User: The target is the type-F conjugative transfer system secretin TraK from Vibrio.

Target sequence: MIPHTISFVLLSMSLNTALASSASPAQPHLFVSGDTVTLELNQRSLNRLYVDNDKILNLTCPTHQCEVVQNPSDQAGSILLGLSEPHPFTAHLFTEQGRLLALKVQPSDTTTRVHRFIPGDASHPQTLNTRILGFVKDLMHWSSGEEPSVSMTIARVTHASVMAHRGDLELTPVAVARQGPLSGIIYEVLNTSEGPTSISNRDFYSPSALAASLDRNELPAGERTRLYLITLRAKSHD

Starting minibinder: MSKKIFKLSVFPEGAPEDPDAILEATIEFDKDLTLKENVELNKKEIKKVFPDEDPENILLYFQRDYKDIDFNLN

All structures and binding outcomes here are computed, not measured.

True or false: Q63R with D65A, in the binder's second helix, is predicted to outperform the starting design.

Expert: False, it is predicted to underperform. D65 originally forms a salt bridge with the target's K137 and hydrogen-bonds to H141, while Q63 only grazes target Q27. Losing the carboxylate may matter, but this design has no reliable pose to inspect.

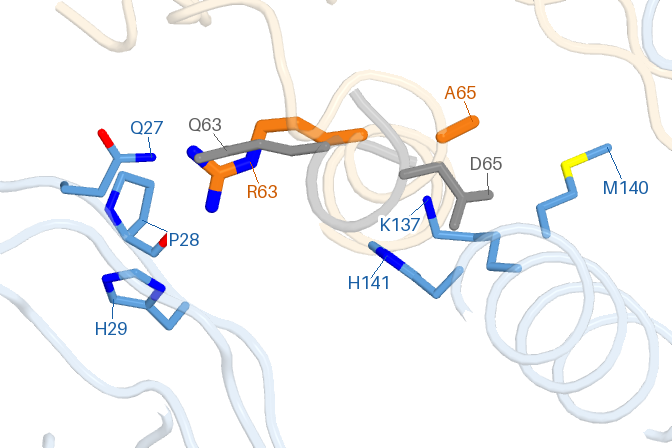
Q63R and D65A overlaid on the starting pose near target Q27, K137 and H141, with old side chains gray, new ones orange and target residues blue. These views use one predicted model apiece and draw its polar contacts as dashes; only those that persist from model to model count as bonds in the text.

User: Does F6I, in the first strand, with D65S give better predicted affinity?

Expert: No, poorer, and the pose is uncertain. F6 lies against the target's L133, V136 and M140. Isoleucine may cover this hydrophobic patch less well, and serine lacks D65's charge, so either could be responsible.

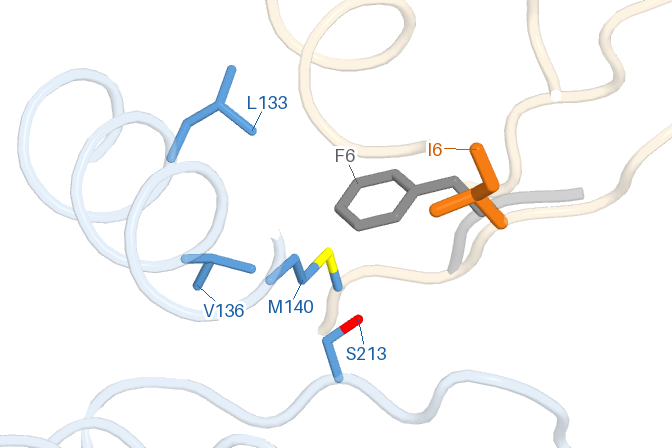
F6I beside target L133, V136 and M140.

User: Does S9L, in the first strand, with the loop change A15L reduce modelled binding?

Expert: Yes, sharply, leaving no dependable pose. S9 hydrogen-bonds to the target's N201 and pairs backbones with A212, where leucine could be too bulky. A15 only brushes target Y205, but its replacement may also contribute.

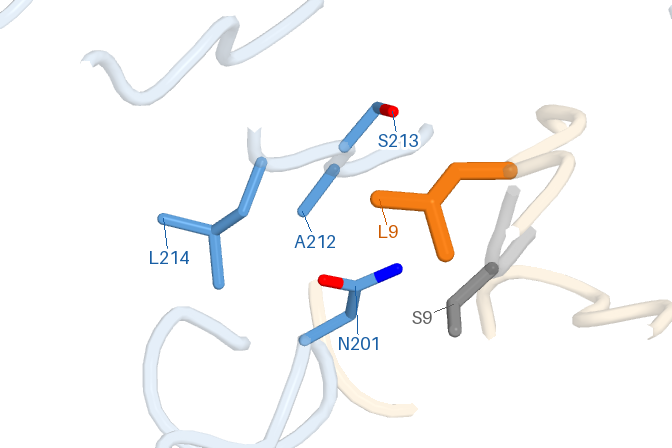
S9L overlaid on the starting pose near target N201 and A212.

User: Is S9A with the loop change P16G predicted to outperform the starting design?

Expert: Yes, by a wide margin, making it the current lead. A9 loses the hydrogen bond to the target's N201 but still rests against it and pairs with A212. Where P16 leaned on target Y205, G16 hydrogen-bonds to it through the backbone. Glycine's flexibility may help, though the pose also shifts and neither change is isolated.

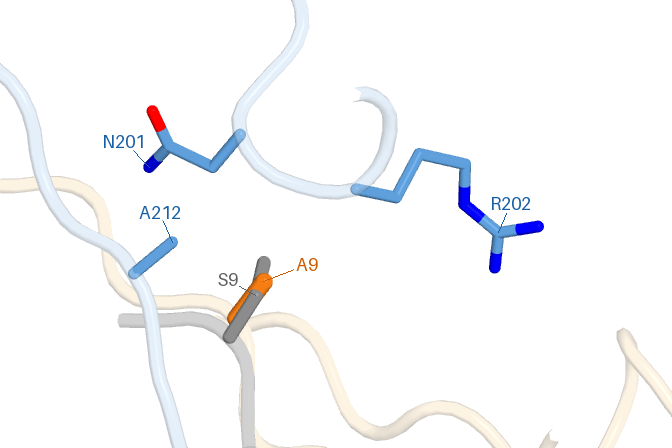
S9A beside target N201, R202 and A212.

User: True or false: F50Q with E53S, in the loop between the helices, is predicted to outperform the current lead.

Expert: False, it is predicted to fall far behind, with no trustworthy pose. F50 covers the target's N129 and L133, and E53 hydrogen-bonds to T127 and T130. Glutamine gives up hydrophobic surface, and serine may not reach those threonines.

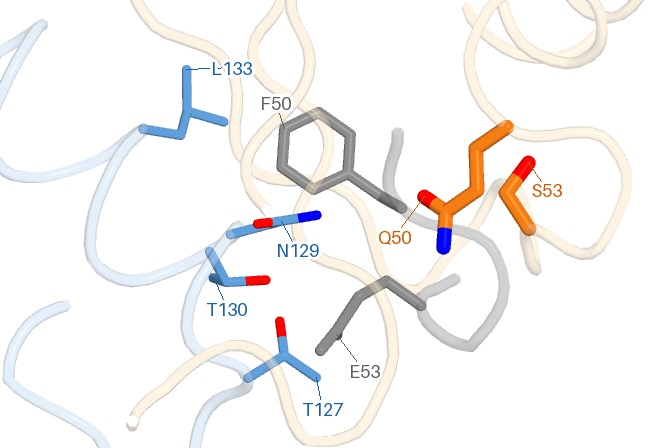
F50Q and E53S overlaid on the lead's pose near target T127, N129, T130 and L133.

User: Does E24A, in the second strand, with I58L, in the second helix, improve predicted affinity?

Expert: No, it is much poorer, and the pose is unresolved. Alanine cannot keep E24's salt bridge with the target's R202, and leucine may fit differently where I58 meets target L133.

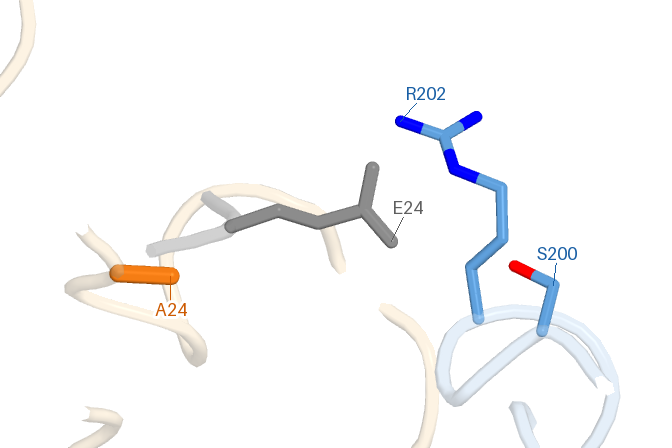
E24A overlaid on the lead's pose near target S200 and R202.

User: Does N57Y, in the second helix, reduce modelled binding?

Expert: No, it increases it, and this becomes the current lead. N57 has no lasting target contact, whereas Y57 reaches the target's L30. The larger aromatic side chain probably buries additional surface.

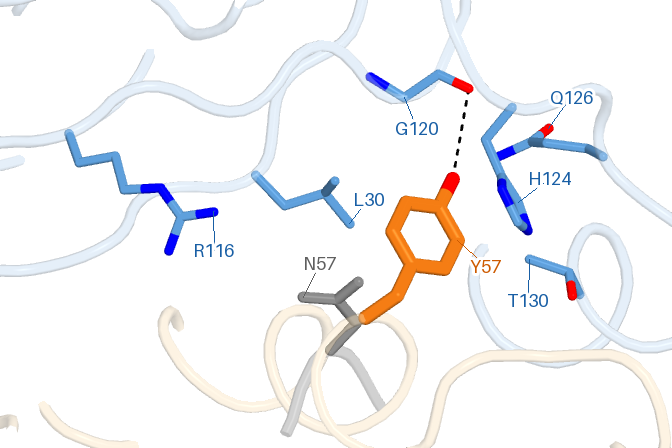
N57Y near target L30, H124 and Q126.

User: Is E24W with I58F predicted to outperform the current lead?

Expert: No, it underperforms badly and has no convincing pose. Tryptophan removes the charge pairing with the target's R202, and phenylalanine may crowd target L133. Both positions again change together, so their effects remain entangled.

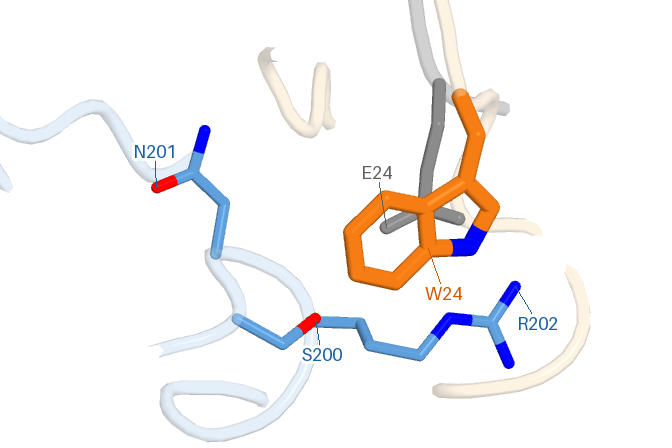
E24W overlaid on the lead's pose near target N201 and R202.

User: True or false: the loop change D68P is predicted to outperform the current lead.

Expert: False, predicted binding is far weaker, and the pose is unreliable. D68 only skims the target's Q106, so contacts do not explain this. Proline may restrict a backbone shape the loop needs.

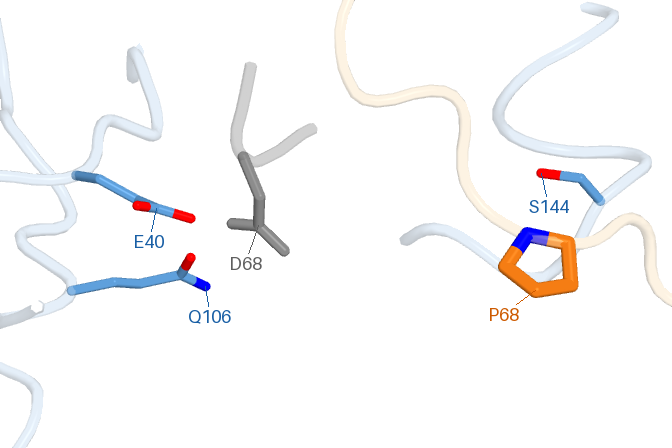
D68P overlaid on the lead's pose near target E40, Q106 and S144.

User: Does A9S with N72Y, near the C-terminus, give better predicted affinity?

Expert: Yes, better, and both carry into the current lead. S9 regains its hydrogen bond to the target's N201, a plausible benefit. N72 grazes target P25, while Y72 holds no consistent contact, though an indirect effect is possible. The binder's L8 and V10 now meet target I132 and N129, respectively. E24 loses its salt bridge with target R202, which therefore seems dispensable.

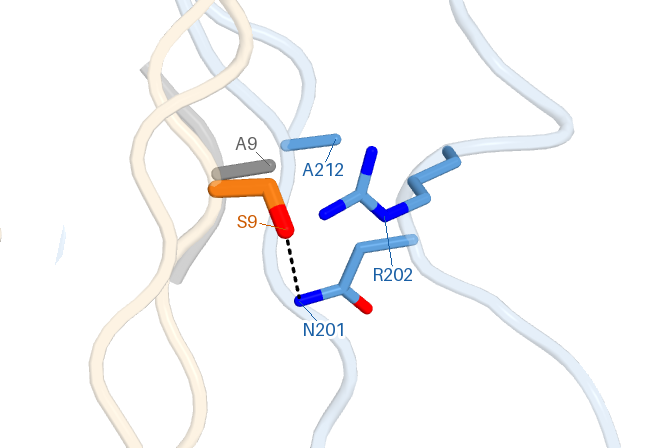
A9S beside target N201, R202 and A212.

User: Does Y57D with Y61F, both in the second helix, reduce modelled binding?

Expert: Yes, greatly. Y57 by now rests on the target's H124, a contact D57 loses. Y61 lies against target L30, T130, L133 and G134 and hydrogen-bonds to Q126, whereas F61, lacking the hydroxyl, makes only glancing contacts. The binder's R64 also loses a salt bridge with target D138, suggesting that the helix sits less snugly.

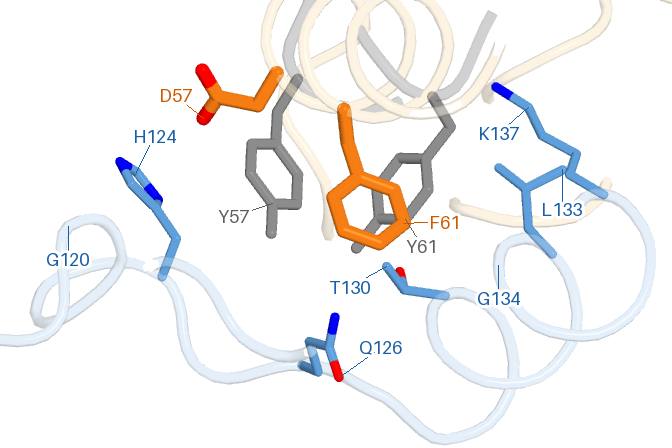
Y57D and Y61F near target H124, Q126, T130 and L133.

User: Is E53D with D65W predicted to outperform the current lead?

Expert: No, it underperforms. The shorter D53 still hydrogen-bonds to the target's T127 and T130, but loses E53's packing and backbone bond at T127. W65 lies against target K137 and H141 without the salt bridge or hydrogen bond, so bulk may be a poor substitute for those polar contacts.

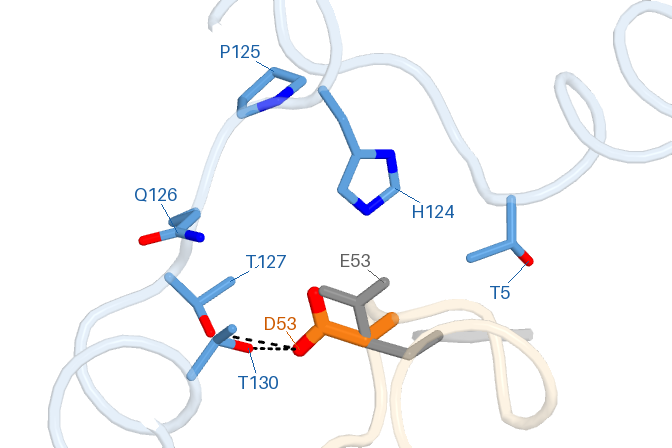
E53D beside target T127 and T130.

User: True or false: F11M, in the first strand, with the loop change D70N is predicted to outperform the current lead.

Expert: False, it is predicted to do far worse, with no settled pose. F11 nestles among the target's R202, F204, Y205 and A209 through A212. D70N should ease repulsion from target E40, so the lost ring is the likelier cause, though unproven.

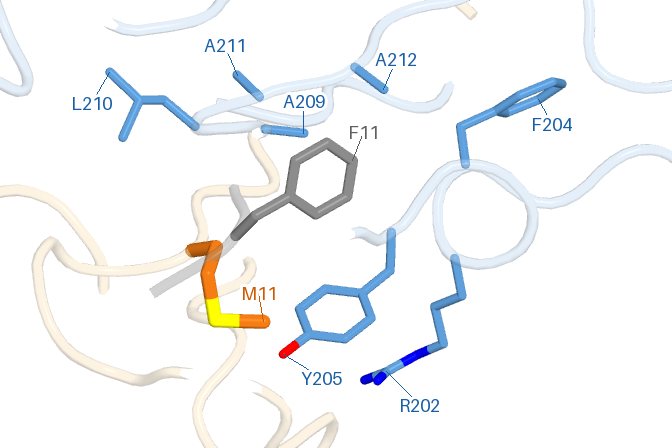
F11M among target F204, Y205, L210 and A212.

User: Does F6M with E24S give better predicted affinity?

Expert: No, much poorer. M6 keeps the target's L133 and M140 but loses F6's contacts with V136 and K137, while S24 gives up only faint contacts with target N201 and R202. The pose shifts, and binder L8 and I58 leave target I132 and L133. Thinner hydrophobic packing may explain the drop.

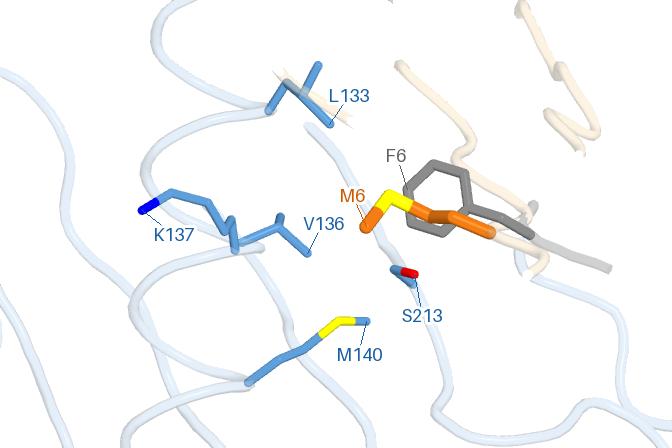
F6M beside target L133, V136, K137 and M140.

User: Does F6Y reduce modelled binding?

Expert: Yes, severely, and no credible pose emerges. Only a hydroxyl is added to the ring facing the target's L133, V136, K137 and M140. This largely hydrophobic site may lack room or a hydrogen-bond partner for it.

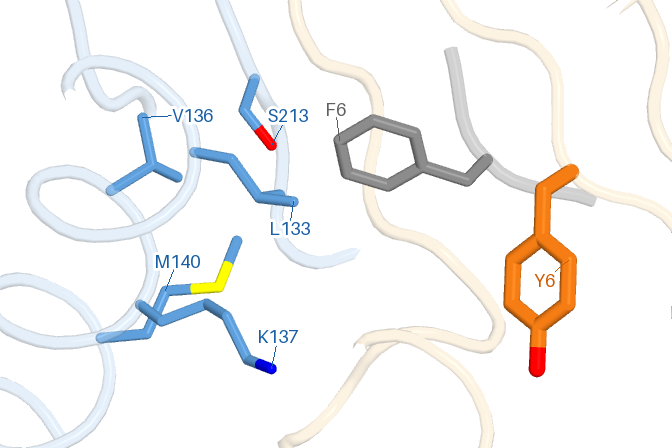
F6Y beside target L133, V136, K137 and M140.

User: Which design is best overall, and what does this target want?

Expert: The best carries P16G, N57Y and N72Y, with serine restored at position 9, and is predicted to bind far better than the start.

Final sequence: MSKKIFKLSVFPEGAGEDPDAILEATIEFDKDLTLKENVELNKKEIKKVFPDEDPEYILLYFQRDYKDIDFYLN

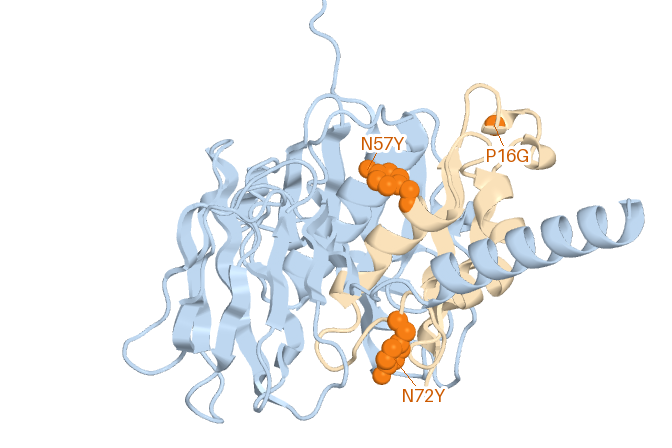
The final complex, with the target pale blue, the binder pale orange and side chains that differ from the start as orange spheres.

The predictions favor a first strand that pairs with the target's L210 and A212, with phenylalanine at binder position 6 against target L133, V136 and M140, and at position 11 beside target F204 and Y205. They favor a small residue at binder position 9, and glycine at 16 with its backbone bonding to target Y205.

Further along the binder, they favor hydrophobic F50 and I58 against target L133, tyrosines at 57 and 61 near target H124 and Q126, glutamate at 53 for target T127 and T130, and aspartate at 65 for target K137 and H141.

Most of these preferences are inferred from paired changes. The firmest predictions come from single ones: prefer tyrosine to asparagine at binder position 57, and avoid tyrosine at 6 and proline at 68.